# Recognition of an acylphosphatase helix and its neighbouring loops by a nanobody

A surface rich in small residues poses a chemical problem: it offers few side chains to grip, and any polar group buried there must be compensated for the water it loses. The site considered here, on an acylphosphatase from Pseudomonadota, combined a partly nonpolar helical surface with loops bearing glycine, serine and aspartate.

Target sequence: MQFQNILQFDKARWMMAKRLTIEGRVQGVGYRASFAGTALALGLAGWVRNRRNGAVEACIDGDAAAIETIILWAKRGPPAALVRNVTIEDAGELLLSDGSFKILPTQ

Starting nanobody (VHH) sequence: QGQLVESGGGLVQPGGSLRLSCADAGDKISIDTVAWYRQAPGKERELVARISRSGSIFYADFVKGRFTISRDNAKSTLYLQMNSLKPEDTAMYYCARHDFDGGGNPSEYWGQGTRVTVSA

Predicted complex (target, then binder):
């Protein structure tokens, strides 16, 4: 039973945001741009960036169906990508409060 | 194609109201994620409100209940009702539509914008 408390349910909604770590040949292949376009088309907020270790990292927030859809897309990526692994975690922080989806600088 | 045309901007005094419209001849406003953005002089374009593909609505914090986004699927038109306007709402307002094709080739379509000026 997932709806025992309105306050608990509200906090669970905030904990539904996801952080993705995407590994493989995923930089230099249009991955971030395609991810951002897909996120915008699904009405998702958040960000995507390259990591200096070669991974792509993203944070996404929105309705559950949209999150599920972009996760499935992330496992394939654009045609030039070779995605080896996608790690999915609950997001803790760094969500943009303005509802936008942005490509952030490499970290 | 998916030409978007905004209208309804103009001059208004603080506290006034305006209703912006965005027409889409391609009839995709009913199924795509659609949004209003604004850009004030010297500032970055920012999201005002969005209706997602699923029907979920988002408002930027600065809206604070003053604006209402809606769509009329029969007319393929997106609206932004703006009440209690403030001088800081002065900007070009843009309609956007984000096409999702499922295959990872998303496209975005933008109108030319409509100017809103709220006199101090």
């Amino acid at each position: 039973m997932q709806f025992q408390n309105i306050l608990q349910f509200d906090k669970a909604r905030w904990m539904m945001a996801k952080r993705l770590t995407i590994e493989g040949r995923v930089q230099g292949v249009g991955y971030r741009a395609s991810f951002a376009g897909t996120a915008l088309a699904l009405g998702l907020a958040g960000w995507v960036r390259n990591r200096r270790n070669g991974a792509v990292e993203a944070c996404i927030d929105g309705d559950a169906a949209a999150i599920e859809t972009i996760i499935l897309w992330a496992k394939r990526g654009p045609p030039a990508a070779l995605v080896r692994n996608v790690t999915i975690e609950d997001a803790g922080e760094l969500l943009l409060s303005d509802g936008s989806f942005k490509i952030l600088p490499t970290q | 194609q998916g030409q978007l045309v905004e209208s309804g901007g103009g001059l208004v005094q603080p506290g006034g109201s305006l209703r912006l419209s965005c027409a889409d001849a391609g009839d995709k406003i009913s199924i795509d994620t659609v949004a209003w953005y604004r850009q004030a002089p010297g500032k970055e374009r920012e999201l005002v409100a969005r209706i997602s593909r699923s029907g979920s609505i988002f408002y930027a914090d600065f809206v604070k209940g003053r604006f209402t986004i809606s769509r009329d699927n029969a007319k393929s038109t997106l609206y932004l009702q703006m009440n209690s306007l403030k001088p800081e709402d002065t900007a070009m307002y843009y309609c956007a539509r984000h096409d999702f094709d499922g295959g990872g080739n998303p496209s975005e379509y933008w109108g030319q914008g409509t100017r809103v000026t709220v006199s101090a």

All structures were predicted, and all binding outcomes were computed from them rather than measured. Residues are numbered sequentially along each chain, without an antibody numbering scheme, and CDR1 to CDR3 are the binder's variable loops. Each step changed the working design, meaning the best binder up to that point, and was judged against it.

## Step 1: Thr33→Met

Methionine replaced Thr33 of CDR1, which lay against target Ala41 and hydrogen-bonded to its backbone. Following this change, the binder was predicted to bind far less tightly. No reliable arrangement of the complex emerged, probably because methionine lacked the hydroxyl and needed more room.

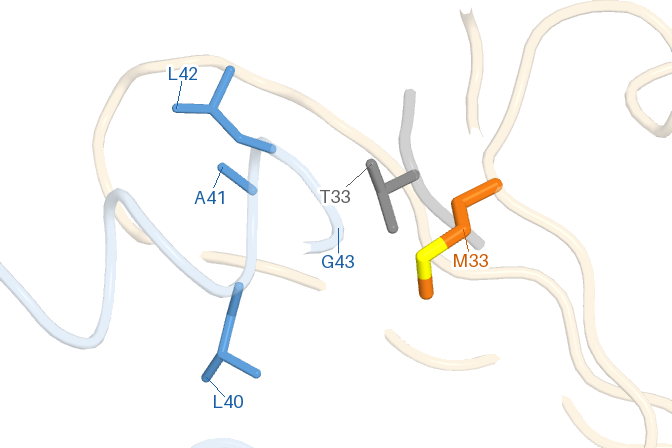
Thr33→Met is shown near target Leu40 to Gly43, with the old side chain gray, the new one orange and target residues blue. Dashes in these pictures mark polar contacts in a single prediction; some don't hold up in repeat predictions, and the text doesn't count them.

## Step 2: Phe100→Leu

Phe100 of CDR3, resting on target Thr38, Ala41 and Leu42, became leucine. Due to this change, the modelled interaction was reinforced, and the variant became the working design. Leucine kept the Thr38 and Leu42 contacts, while the backbone of binder Gly104 gained a hydrogen bond to target Trp73. The smaller side chain may have let the loop settle more favorably.

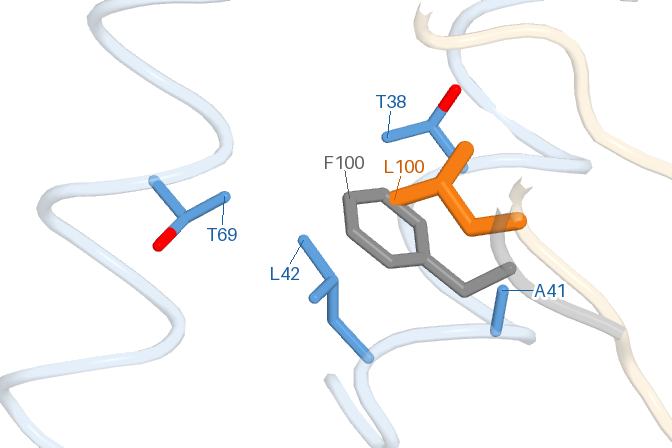
Phe100→Leu is shown with target Thr38, Ala41 and Leu42.

## Step 3: Phe58→Asn

Asparagine replaced Phe58 of CDR2, whose ring covered target Asp98 and Gly99. Predicted affinity turned out much lower, and the binder could not be placed with confidence. Glycine leaves its backbone open to a flat ring, a contact that a small polar amide presumably could not reproduce.

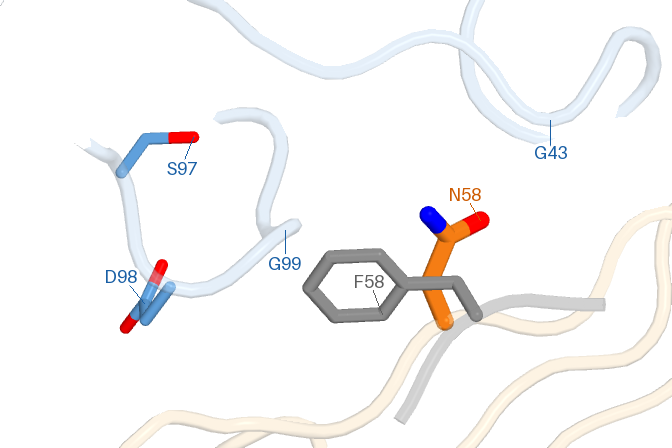
Phe58→Asn is shown with target Ser97, Asp98 and Gly99.

## Step 4: Asp99→Glu

Asp99 of CDR3, which only grazed target Ala41, was lengthened to glutamate. The resulting binder was expected to bind about as tightly as the working design, and the change was not kept. Glutamate remained just as peripheral, suggesting that the acid's length mattered little.

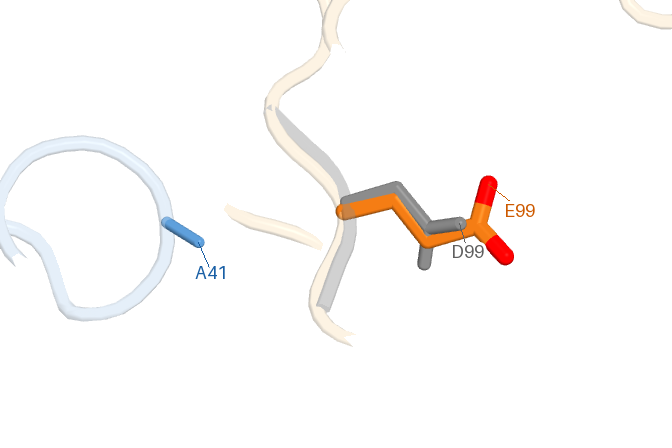
Asp99→Glu is shown beside target Ala41.

## Step 5: Leu100→Met

Binder Leu100, in contact with target Thr38 and Leu42, became methionine. Due to this change, the predicted interaction was undermined, so leucine stayed. Methionine reached only Thr38, and its flexible, unbranched chain may have fitted the helix less well.

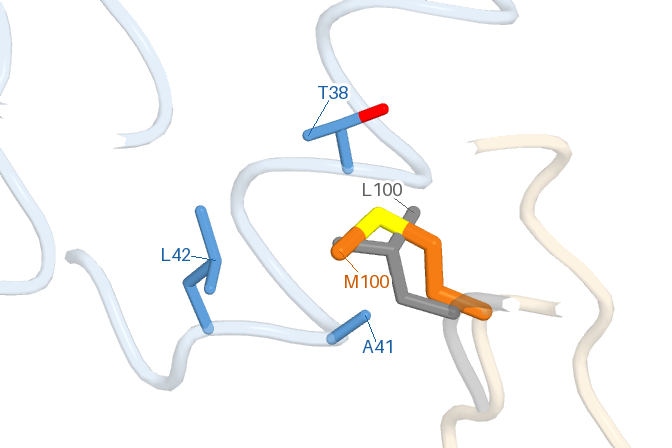
Leu100→Met is shown with target Thr38, Ala41 and Leu42.

## Step 6: Ser54→Gly

Glycine replaced Ser54 of CDR2, a hydrogen-bond partner of target Asp63. Computed affinity turned out lower. Glycine made no lasting contact, and binder Arg53 lost its contact with target Leu42. Removing the hydroxyl probably cost both the bond and some order in the loop.

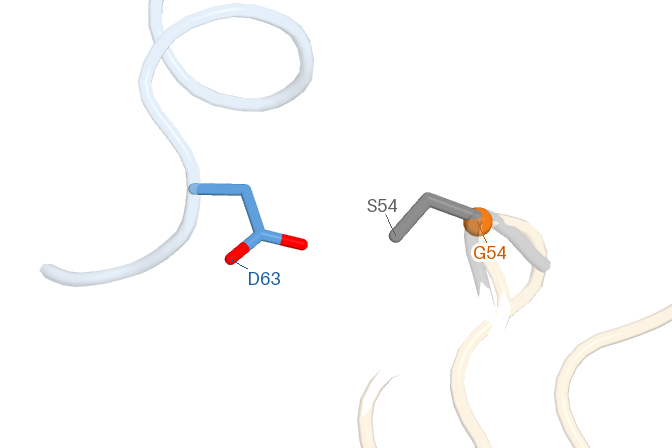
Ser54→Gly is shown beside target Asp63.

## Step 7: Phe58→Leu

Binder Phe58, lying over target Asp98 and Gly99, became leucine. Following this change, the binder was predicted to hold the target far less tightly, with no dependable binding geometry. Taken with the asparagine result, this suggested that the loop needed a broad, flat face and that nonpolar character alone was insufficient.

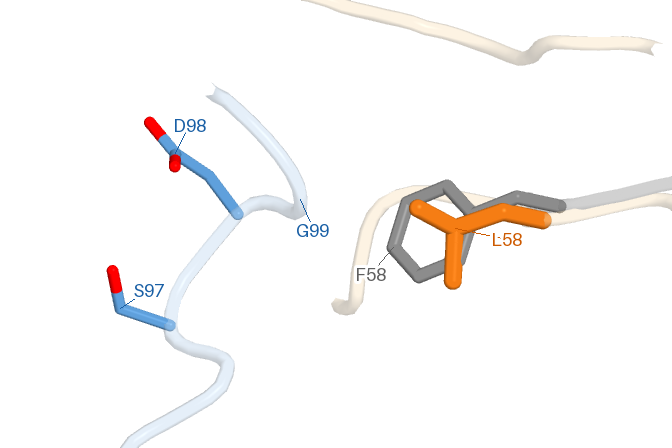
Phe58→Leu is shown with target Ser97, Asp98 and Gly99.

## Step 8: Pro106→His

Histidine replaced Pro106 of CDR3, which sat against target Ser34 and Gly37. The modelled interaction was weakened as a result. Histidine retained only Gly37, and although binder Leu100 gained contact with target Ala41, the bond from binder Gly104 to target Trp73 disappeared. Proline's rigidity may have held the loop in position for that bond.

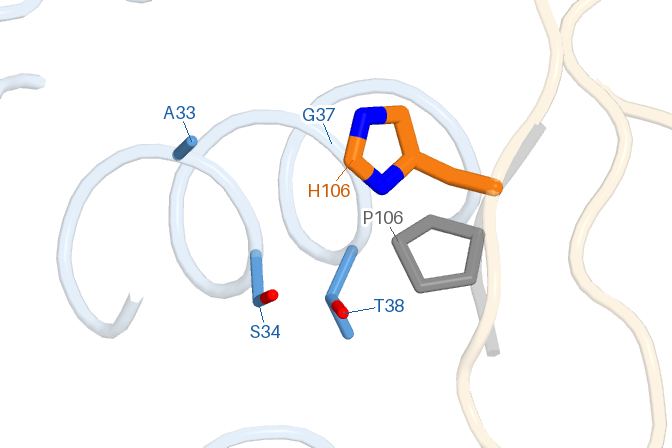
Pro106→His is shown with target Ser34, Gly37 and Thr38.

## Step 9: Glu108→Tyr

Glu108 of CDR3, which merely brushed target Leu40, became tyrosine. Predicted affinity came out far lower, and no convincing complex was obtained. So slight an original contact did not explain so large a loss.

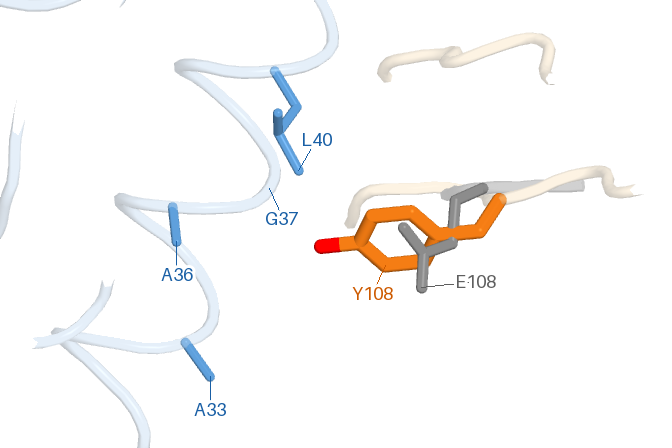
Glu108→Tyr is shown with target Ala36, Gly37 and Leu40.

## Step 10: Leu100→His and Gly104→Tyr

Histidine replaced binder Leu100, which touched target Thr38 and Leu42, and tyrosine replaced binder Gly104, whose backbone bonded to target Trp73. Following these changes, the binder was expected to bind much less tightly, and its placement became uncertain. A polar ring on a largely nonpolar patch, added bulk in the loop, or both could have been responsible.

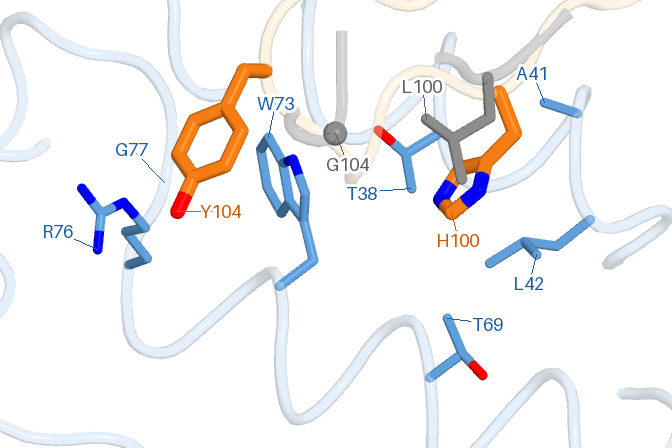
Leu100→His and Gly104→Tyr are overlaid on the earlier design's pose, near target Thr38, Leu42 and Trp73.

## Step 11: Thr33→Ser

Binder Thr33, which both touched and hydrogen-bonded to target Ala41, became serine. Due to this change, the predicted interaction was severely undermined, leaving no trustworthy pose. Since serine retained a hydroxyl, threonine's methyl group probably mattered too, either filling space or orienting the bond.

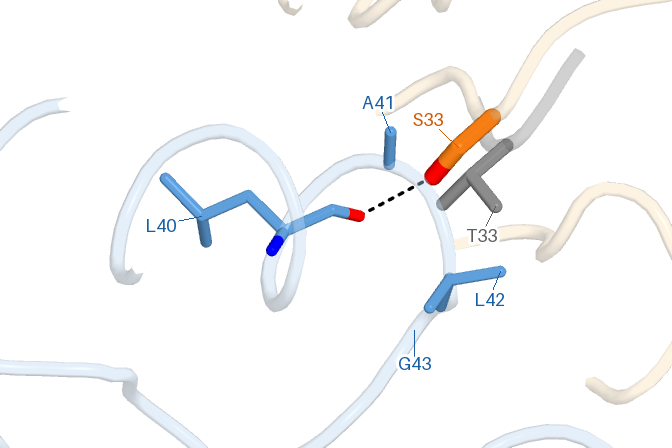
Thr33→Ser is shown near target Leu40 to Gly43.

## Step 12: Ser56→Phe

Ser56 of CDR2, in marginal contact with target Asp63, became phenylalanine. Computed affinity turned out lower. The ring did settle against Asp63, but it may have screened the carboxylate from water without offering a hydrogen bond in return.

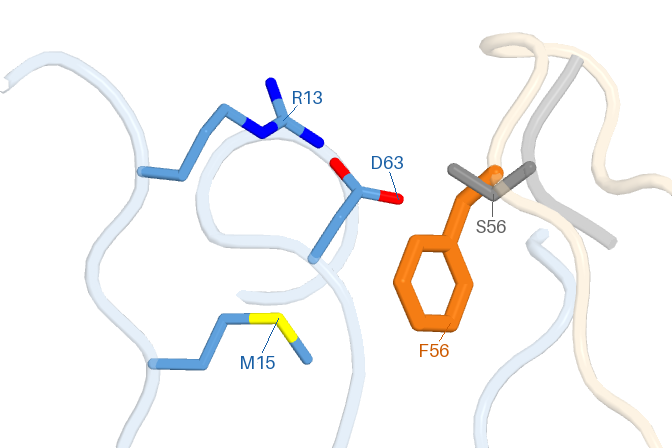
Ser56→Phe is shown with target Arg13, Met15 and Asp63.

## Step 13: Ser56→Asp

Aspartate replaced the same binder serine at the fringe of target Asp63. Following this change, the binder was predicted to bind far less tightly. Two negative charges now lay close together, and binder Ser54 lost its hydrogen bond to Asp63. Repulsion was the likely cause.

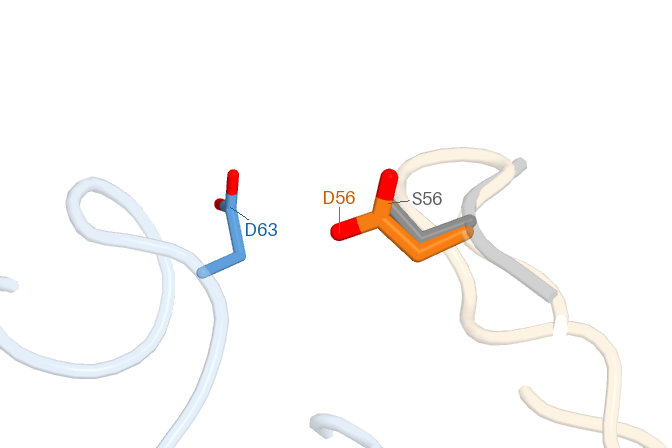
Ser56→Asp is shown beside target Asp63.

## Step 14: Thr33→Leu

Leucine replaced binder Thr33 at its packing and hydrogen-bond contact with target Ala41. The modelled interaction was greatly weakened, and no well-defined complex resulted. With methionine and serine also disfavored, the position appeared to need a hydroxyl and a compact branched shape together.

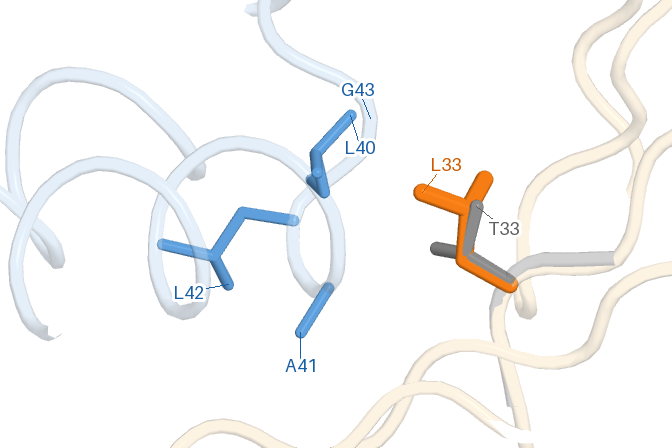
Thr33→Leu is overlaid on the earlier design's pose, near target Leu40 to Gly43.

## Step 15: Phe58→Asn and His98→Phe

Binder Phe58, over target Asp98 and Gly99, became asparagine, while His98 of CDR3, against target Leu40 and Ala41, became phenylalanine. Predicted affinity turned out much lower. The binder shifted, with Asn58 making no stable contact and Phe98 keeping histidine's partners. Phe58→Asn had been very damaging alone and probably sufficed to explain the loss.

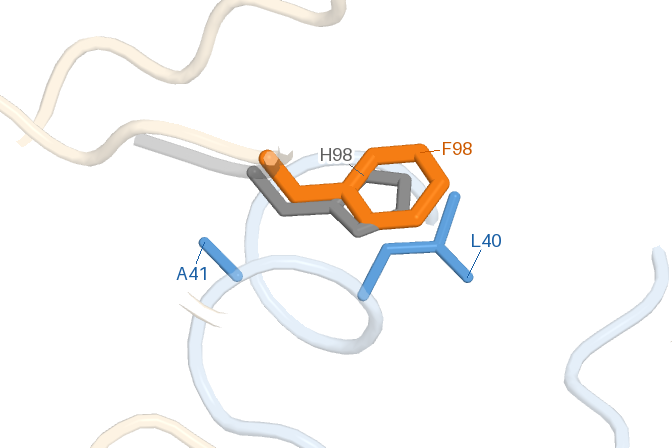
His98→Phe is shown with target Leu40 and Ala41.

## Step 16: Ile29→Ser

Ile29 of CDR1, which had no persistent target contact, became serine. Following this change, the binder was predicted to bind more tightly, and it became the working design. Ser29 made no steady contact either, but binder Ile31 now met target Leu42. Binder Thr33 gained a hydrogen bond to the backbone of target Leu40 and a backbone-to-backbone bond with Ala41, while binder Arg53 and Leu100 lost contact with Leu42. The benefit was probably indirect, through a rearrangement of CDR1.

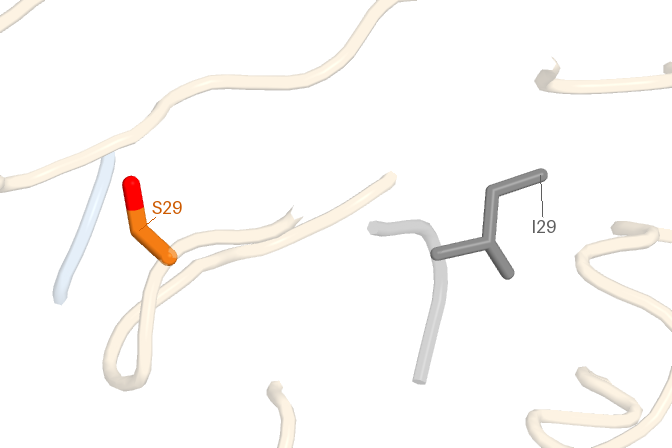
Ile29→Ser is shown with the old binder laid onto the new pose and no target residue close enough to draw.

## Step 17: Arg50→Phe and His98→Val

Phenylalanine replaced Arg50 of CDR2, which lay against target Gly43 and hydrogen-bonded to the backbones of Gly43 and Gly99. Valine replaced binder His98, which touched target Leu40 and Ala41. Due to these changes, the computed interaction was badly undermined, with no credible pose. Losing arginine's bridge between two target loops was a plausible cause, though neither change was tested alone.

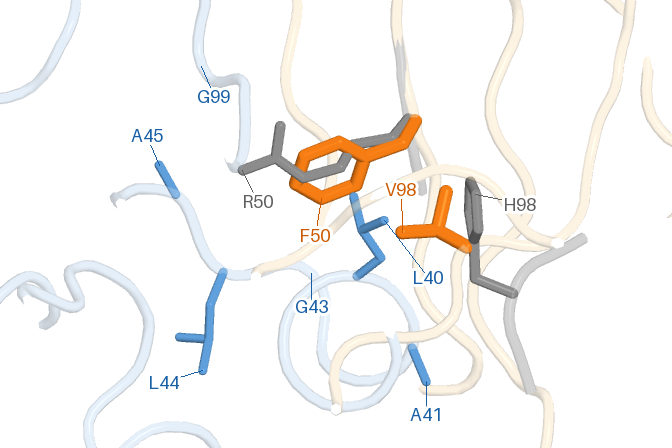
Arg50→Phe and His98→Val are overlaid on the earlier design's pose, near target Leu40, Ala41, Gly43 and Gly99.

## Step 18: Asp32→Tyr

Asp32 of CDR1, which skimmed target Ala41, became tyrosine. Predicted affinity came out lower. Tyrosine found no steady partner, and the contacts that binder Ile31 and Thr33 had gained in step 16 vanished, although binder Leu100 regained target Leu42. The change seemed to undo the favorable arrangement of CDR1.

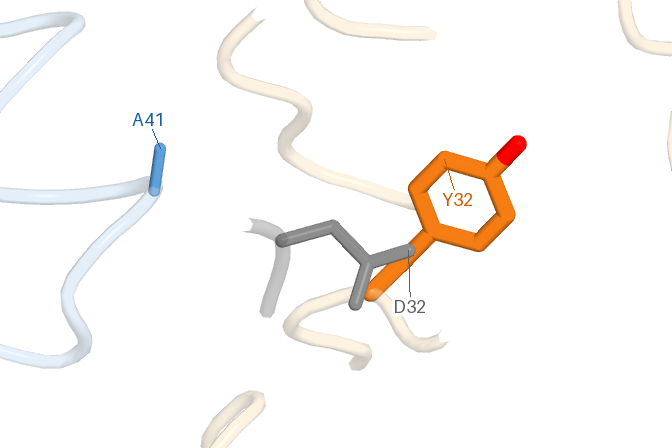
Asp32→Tyr is shown beside target Ala41.

## Step 19: His98→Phe and Asp99→Val

Binder His98, against target Leu40 and Ala41, became phenylalanine, and binder Asp99, scarcely reaching Ala41, became valine. Following these changes, the binder was expected to bind more tightly, and both were kept. Each new residue made the same contacts as its predecessor. Phenylalanine may have better suited the nonpolar patch, or valine may have steadied the loop, but their contributions could not be separated.

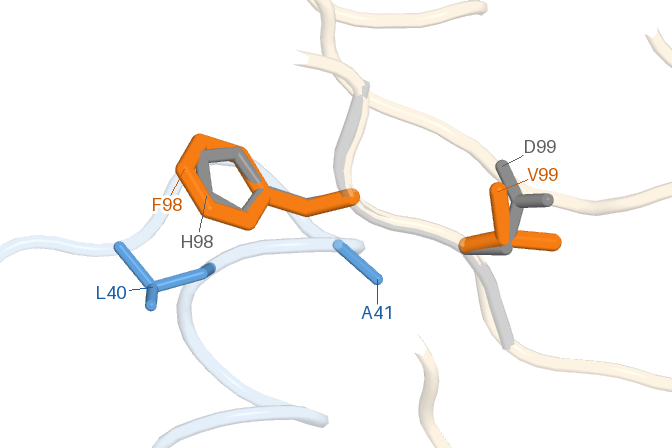
His98→Phe and Asp99→Val are shown with target Leu40 and Ala41.

## The resulting design

The best design of the series carried Ile29→Ser, His98→Phe, Asp99→Val and Phe100→Leu. Its predicted binding was far better than that of the starting nanobody, and its interface was modelled with confidence.

Final sequence: QGQLVESGGGLVQPGGSLRLSCADAGDKSSIDTVAWYRQAPGKERELVARISRSGSIFYADFVKGRFTISRDNAKSTLYLQMNSLKPEDTAMYYCARFVLDGGGNPSEYWGQGTRVTVSA

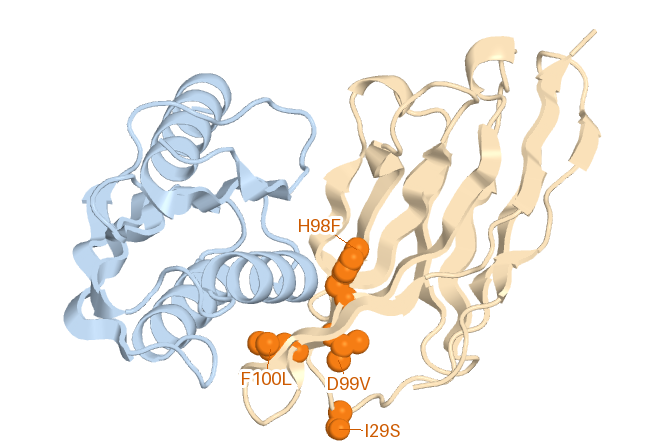
The final complex is shown with the target pale blue, the binder pale orange and side chains that differ from the start as orange spheres.

## What this target asked of a binder

The predictions favored recognition of the target's exposed backbone. Binder Thr33 ended with hydrogen bonds to the backbones of target Leu40, Ala41 and Gly43, and none of serine, leucine or methionine could stand in for it. Binder Arg50 bridged target Gly43 and Gly99. Position 58 favored an aromatic ring over target Asp98 and Gly99, with the binder's framework Leu47 also resting on Gly99.

Along the helix, the predictions favored nonpolar side chains of suitable shape: leucine at binder position 100 against target Thr38, proline at 106 against target Ser34 and Gly37, and phenylalanine at 98, in company with valine at 99, against target Leu40 and Ala41. Binder Gly104 added a backbone hydrogen bond to target Trp73.

Near target Asp63, serine was favored at binder positions 54 and 56, although the Ser54 bond was not among the final design's main contacts. A bulky ring at 56 was disfavored, and an acid more so. Binder positions with little direct contact also mattered: the predictions favored serine over isoleucine at 29 and argued against tyrosine at 32 or 108.